Biochemist: The target is a Nudix hydrolase domain-containing protein from Actinomycetes: MVHSGPDLLTLAAAYADAHLAQAEYDNARAWLEHARQDRMDPLSAEVWVLDSTFQHVLLVKHRWRGWVPPGGRIEPGETPRTAARRELFEETGVTAELLDVPAAVSVRSYRPDWSPTLGLSYAAVIDISIPLIGEAHQPAAWLPLTQHWQSTFPDDRPRIRRFTEQLARVRSGSTR

The starting minibinder is: MSALDKLTPEQLEVLTKFAEVIVKTFKDRDAYSPDSGDDLYDALKDAAAAYFKDDDFDEDALREIVRRVMAAQ

Structure prediction before any mutation:
């Protein structure tokens, strides 16, 4: 059988992580129940990288999307988690351990003329002082979670803030 | 008659691979337990429907695949 969509490894890992994700947006799990592999556009993965104070998020300035988390399409043979790590490194120079549980699952159109596709958002916590090496046309920067940023995805900030607040609560509570 | 007799050899091989990846993913996320069977079945069912264009794999067959993969851990 010839498939134009995600391969078997990618699909299986994505469905597992979508079921495990801490937050669900856009009715993403319902979308998966009705999705067809031969009609899927490439799946997407990204990383919400927070600093150790939980006050900033690492974003890249996309030329027409504005500020977005580092991420991109999942390539053949990759799990979503592997793709998220690769994109983080390619776009920011950062290598980081991703938290075990995906932060969120969502469904979005990444260009106005593209069909919606599944996106998995992973998370990492790193020291803000680690050097960033952005791509020439897509600078990387730490942005404060308390300030709005320009993006075609205005819901990113409240979603990242909610996750960050939940993570900060768990980590401060468990240090006793 | 076994619940798996309704599957072609190709279907059984692919569904078993799906289940193996799903179980490994749950384990890697520290989300796997002996009580995970329903969650593993749900993920397997959705992935299978997307891949095969067959919305209606027999539930008992999918659950038996999950049980076998869990038992092999």

Structural biologist: All the structures and outcomes we discuss are computed predictions, not measurements.

Biochemist: What does V21A+A50M do to the binder?

Structural biologist: Val21, in helix 1, rests against target Leu9, Ala12 and Ala13. Ala50, in helix 2, touches target Tyr15 and shares a backbone hydrogen bond with Gln37. The modelled interface deteriorates sharply, leaving no reliable pose. Lost packing at 21 or crowding at 50 could be responsible. The starting sequence remains the working design.

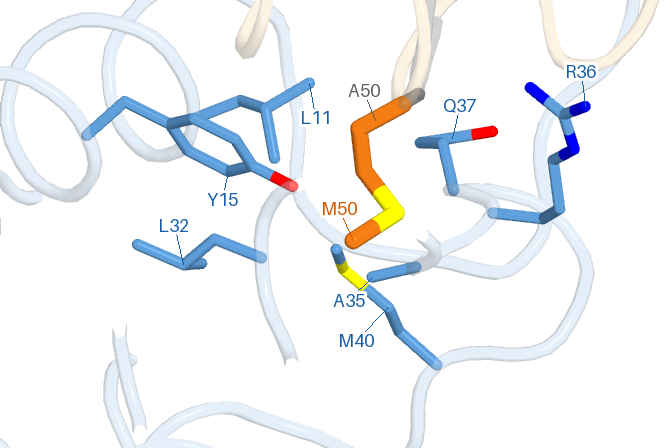
A50M is overlaid on the earlier pose near target Tyr15 and Gln37, with the old side chain gray, the new one orange and target residues blue. Here and below, any dashes link polar atoms that lie close in one sampled model; a bond that most other predictions lack is treated as absent in the text.

Biochemist: What about D28E+D30G+D39K?

Structural biologist: Asp28, in helix 1, grazes target Asp100, while loop residue Asp30 and helix 2's Asp39 make no consistent contact. The modelled interface improves, and this becomes the working design. Glu28 still grazes Asp100, Gly30 stays clear, Lys39 brushes target His19, and binder Ala50 gains target Leu11. Reduced negative charge or a more accommodating loop may help.

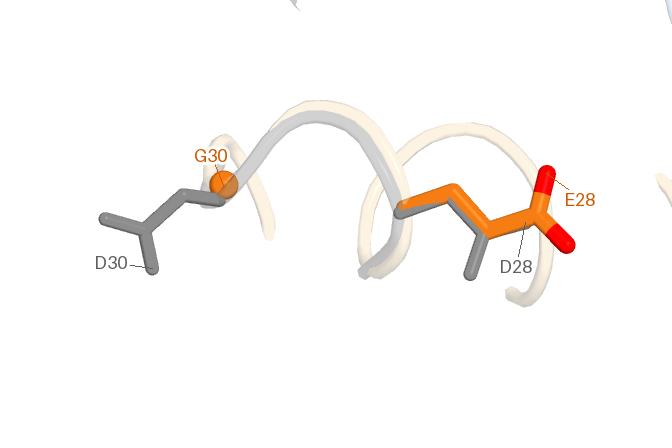
D28E+D30G is shown with no target residue close enough to draw.

Biochemist: And D46P+A49M, both in helix 2?

Structural biologist: Asp46 contacts target Tyr15, Leu32 and Glu33 and hydrogen-bonds to His19; Ala49 skims target Ala35 and Arg36. The modelled interface improves, so both substitutions carry forward. Pro46 keeps only Tyr15, and Met49 brushes Glu33 and Arg36. Binder Lys53 gains Arg36, while Ala50 loses target Leu11. Removing a carboxylate beside Glu33 might offset the lost contacts, or methionine might supply the benefit.

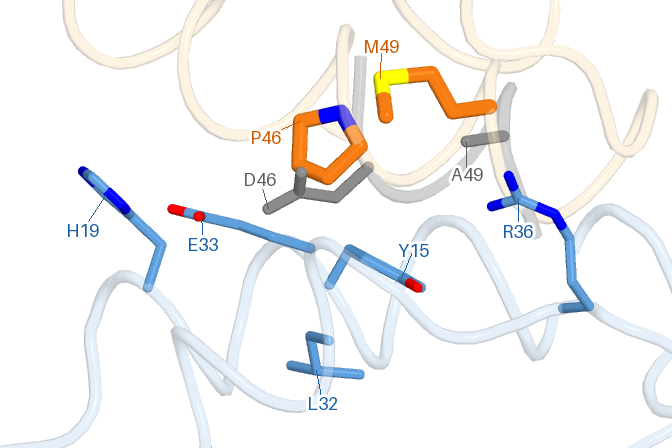
D46P+A49M appears with target Tyr15, His19, Leu32, Glu33 and Arg36.

Biochemist: How does F26D+K53Y fare?

Structural biologist: Phe26, in helix 1, covers target Ala16 and Leu20, and loop residue Lys53 lies against target Arg36 and Asp38. The modelled interface deteriorates greatly, with no dependable placement of the binder. A charge on that nonpolar patch is a plausible cause, though Tyr53 may contribute.

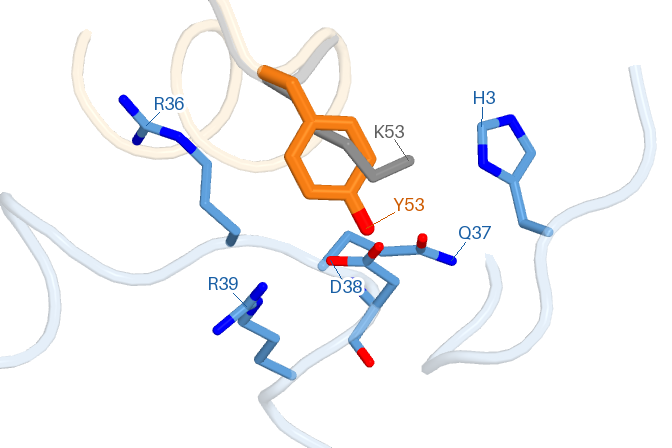
K53Y is superimposed on the earlier pose beside target Arg36, Gln37 and Asp38.

Biochemist: What happens with F26H+D42P?

Structural biologist: This replaces the same ring over target Ala16 and Leu20, along with binder Asp42, which only skims target His19. Again the modelled interface deteriorates severely, and the pose is uncertain. Histidine may be too polar for the patch, and proline may disturb helix 2.

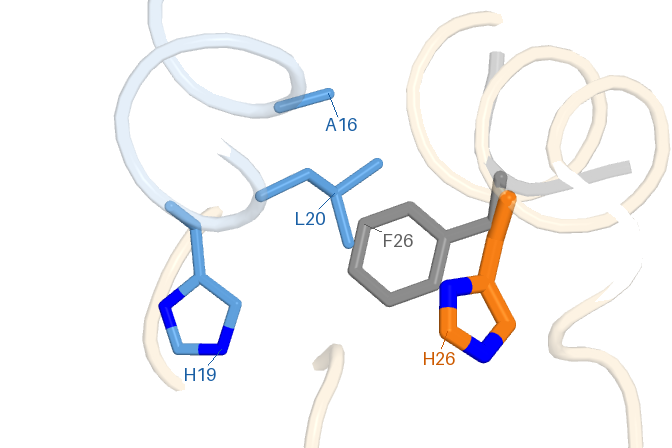
F26H is overlaid on the earlier pose with target Ala16, His19 and Leu20.

Biochemist: And A50Y+K53L?

Structural biologist: Ala50 meets target Tyr15 and the Gln37 backbone; Lys53 meets target Arg36 and Asp38. The modelled interface deteriorates, so the working design stands. Tyr50 reaches target His3, Pro6, Leu11, Arg39 and Met40, hydrogen-bonding to the Met40 backbone, while Leu53 touches His3 and Gln37. These new contacts apparently fail to make up for the old ones.

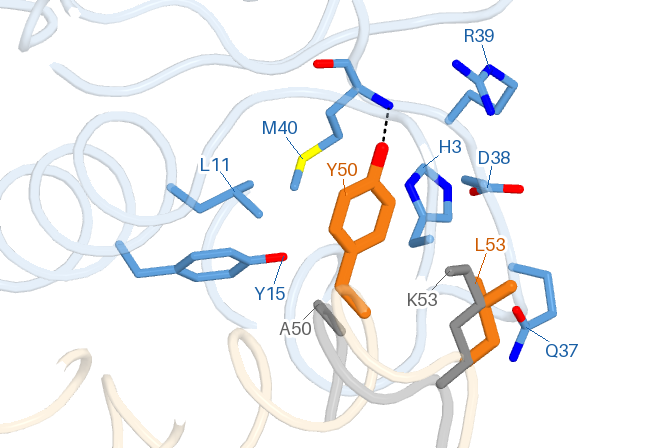
A50Y+K53L is shown among target His3, Leu11, Tyr15, Gln37 and Met40.

Biochemist: What comes of F18H+P46V?

Structural biologist: Phe18, in helix 1, nestles against target Leu8, Leu11 and Ala12, and Pro46 touches target Tyr15. The modelled interface deteriorates so much that new contacts cannot be assigned. A polar ring probably suits those leucines poorly, but the valine's effect cannot be separated out.

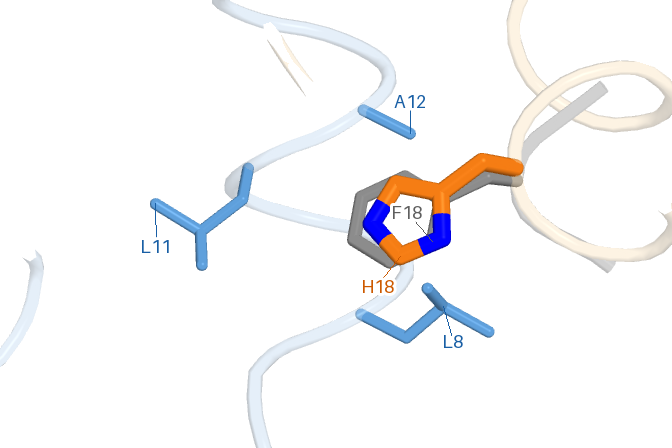
F18H appears beside target Leu8, Leu11 and Ala12.

Biochemist: How about T25W+A31V?

Structural biologist: Thr25, in helix 1, sits on target Ala16, and loop residue Ala31 on target Leu20. This variant's modelled interface deteriorates steeply, without a trustworthy pose. Both substitutions add bulk, so at least one site may lack room.

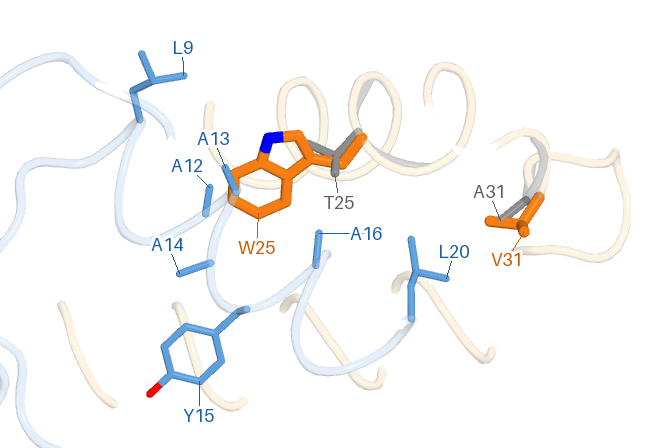
T25W+A31V is laid onto the earlier pose near target Ala12, Ala16 and Leu20.

Biochemist: What does P46D+K53P give?

Structural biologist: Pro46 touches target Tyr15, and Lys53 touches target Arg36 and Asp38. The modelled interface improves, making this the working design. Asp46 recovers target Leu32, Glu33 and the His19 hydrogen bond, despite Glu33's like charge. Pro53 keeps Arg36. Binder Tyr51 gains target Gln37, while binder Asp55 loses its salt bridge to Arg36. Proline may steady the loop. Since paired substitutions have helped both when removing and when restoring Asp46, its own contribution is unclear.

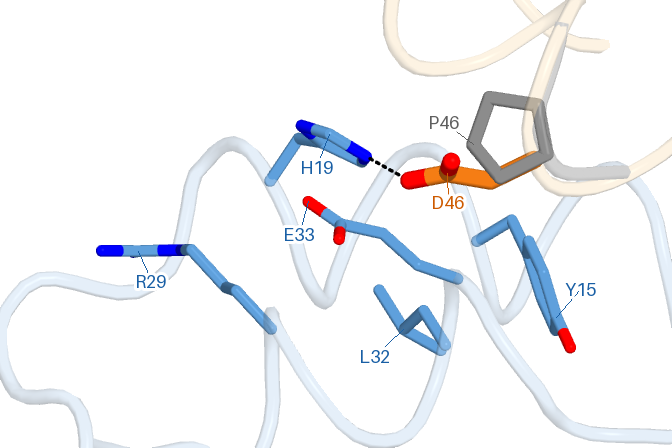
P46D is shown with target Tyr15, His19, Leu32 and Glu33.

Biochemist: Where does F26K+A31I lead?

Structural biologist: Binder Phe26 covers target Ala16 and Leu20, and binder Ala31 also touches Leu20. The modelled interface deteriorates sharply, leaving the pose unresolved. Lysine probably replaces the ring's packing poorly, and isoleucine may crowd the loop.

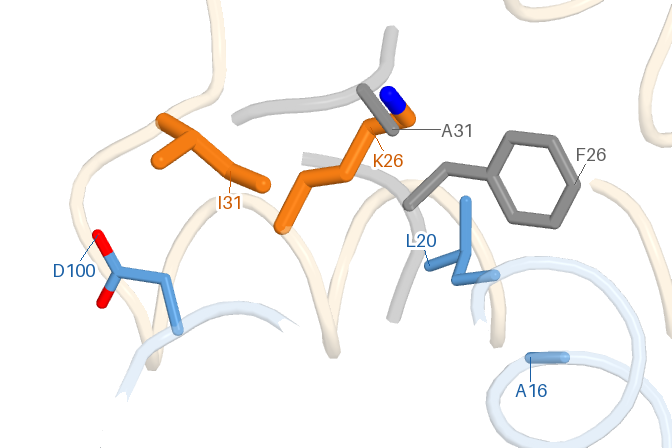
F26K+A31I appears near target Ala16, Leu20 and Asp100.

Biochemist: And A47D+A50I?

Structural biologist: Both alanines face target Tyr15 from helix 2, with Ala50 also hydrogen-bonded to the target's Gln37 backbone. The modelled interface deteriorates drastically, and no convincing pose emerges, so the working design keeps both alanines. Burying a charge at 47 or wedging in a branched side chain at 50 could push the helix away.

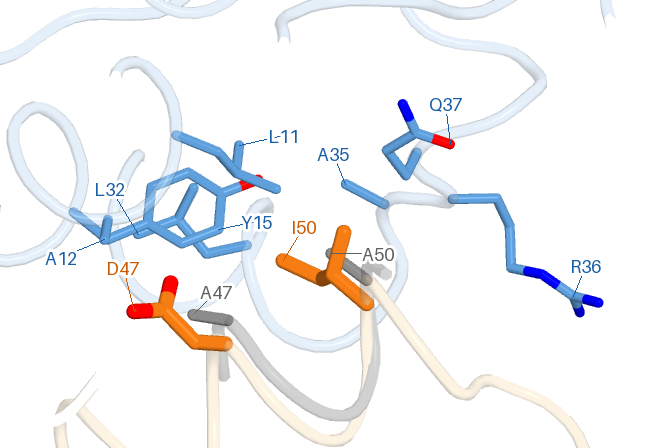
A47D+A50I is shown around target Leu11, Tyr15 and Gln37.

Biochemist: What is the effect of K17M+D46M?

Structural biologist: Lys17, in helix 1, has no consistent contact in the working design. Asp46 touches target Tyr15, Leu32 and Glu33 and bonds to His19. The modelled interface deteriorates heavily, with no credible pose. Losing that hydrogen bond may matter, but cannot be the whole explanation, because Pro46 is tolerated without it.

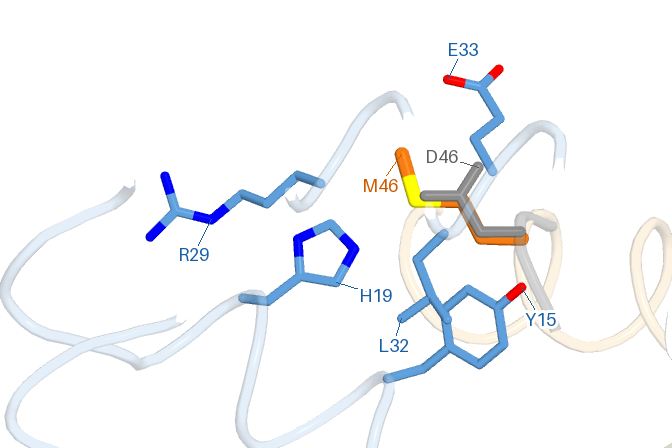
D46M appears beside target Tyr15, His19, Leu32 and Glu33.

Biochemist: And E28R+K39T+D46H?

Structural biologist: Glu28 grazes target Asp100, Lys39 grazes target His19, and Asp46 has the contacts just described. The modelled interface deteriorates sharply. Yet all three replacements keep the same partners, and His46 even hydrogen-bonds to His19. The contacts do not explain this result.

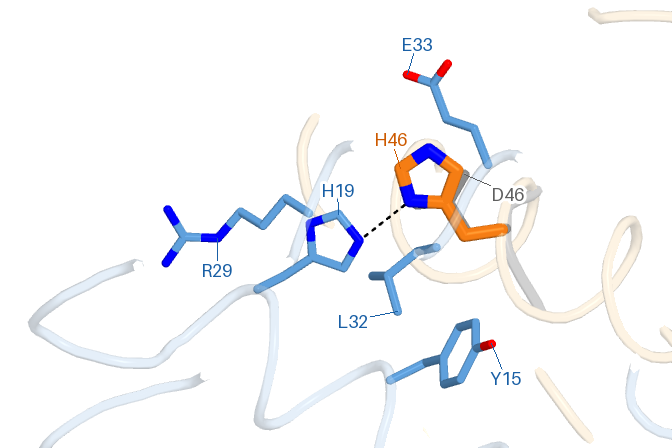
D46H is drawn with target Tyr15, His19, Leu32 and Glu33.

Biochemist: How does F18Y+F26Y+E28K turn out?

Structural biologist: Phe18 covers target Leu8, Leu11 and Ala12, Phe26 covers target Ala16 and Leu20, and Glu28 skims target Asp100. The modelled interface deteriorates severely, and the binder cannot be placed reliably. The added hydroxyls may be costly to bury against nonpolar side chains, although the charge reversal could also matter.

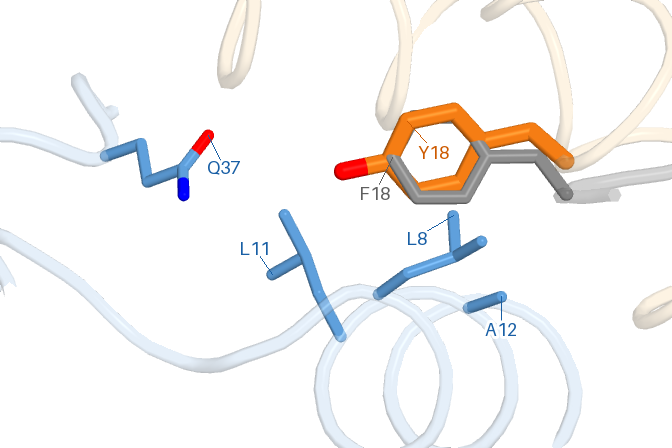
F18Y is shown near target Leu8, Leu11, Ala12 and Gln37.

Biochemist: What about V21M+A47V?

Structural biologist: Val21 contacts target Leu9, Ala12 and Ala13, and Ala47 contacts target Tyr15. The modelled interface is essentially unchanged, so the working design stays. Met21 touches target Leu8 and Ala12, Val47 adds target Leu11, and binder Ile22 loses Ala12. Gains and losses in packing may cancel.

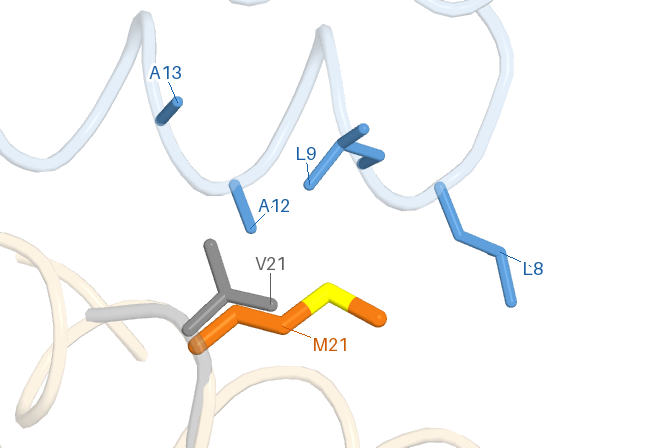
V21M appears with target Leu8, Leu9, Ala12 and Ala13.

Biochemist: Which design is best overall?

Structural biologist: The one carrying D28E+D30G+D39K+A49M+K53P, whose modelled interface improves greatly on the start: MSALDKLTPEQLEVLTKFAEVIVKTFKERGAYSPDSGDKLYDALKDAAMAYFPDDDFDEDALREIVRRVMAAQ

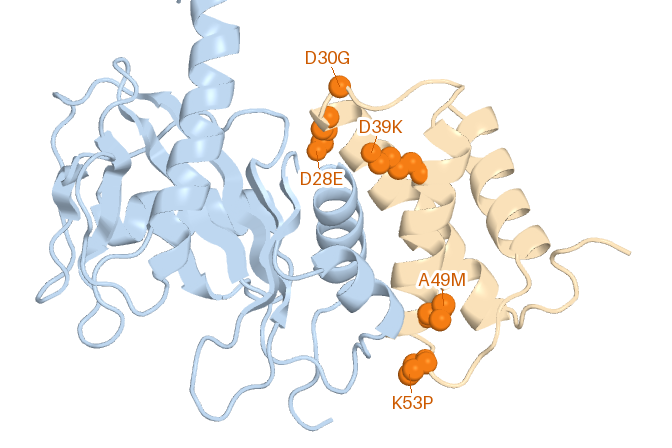
The whole complex shows the target in pale blue and the binder in pale orange, with side chains that differ from the start as orange spheres.

Biochemist: What does this target want from a binder?

Structural biologist: The predictions favor a largely nonpolar face against the target helix from Leu8 to Leu20. The binder supplies phenylalanines at 18 and 26, aliphatic side chains at 14, 21 and 22, and compact Thr25 and Ala31. Binder Arg29 adds a salt bridge to target Asp17 and a hydrogen bond to the Asp100 backbone.

On helix 2, they favor small side chains: Ala43 against target His19, and Ala47 and Ala50 against target Tyr15, though Val47 is tolerated alongside Met21. Binder Asp46 hydrogen-bonds to His19, but proline also fits there. Binder Tyr51 meets target Leu11 and Gln37, while the loop's Pro53 and Asp54 engage target Arg36 through packing and a salt bridge.

They disfavor variants with more polar residues at 18 or 26, a charge at 47, methionine or histidine at 46, or added bulk at 25, 31 or 50. Each of these preferences comes from combined substitutions, so none is established for one position alone.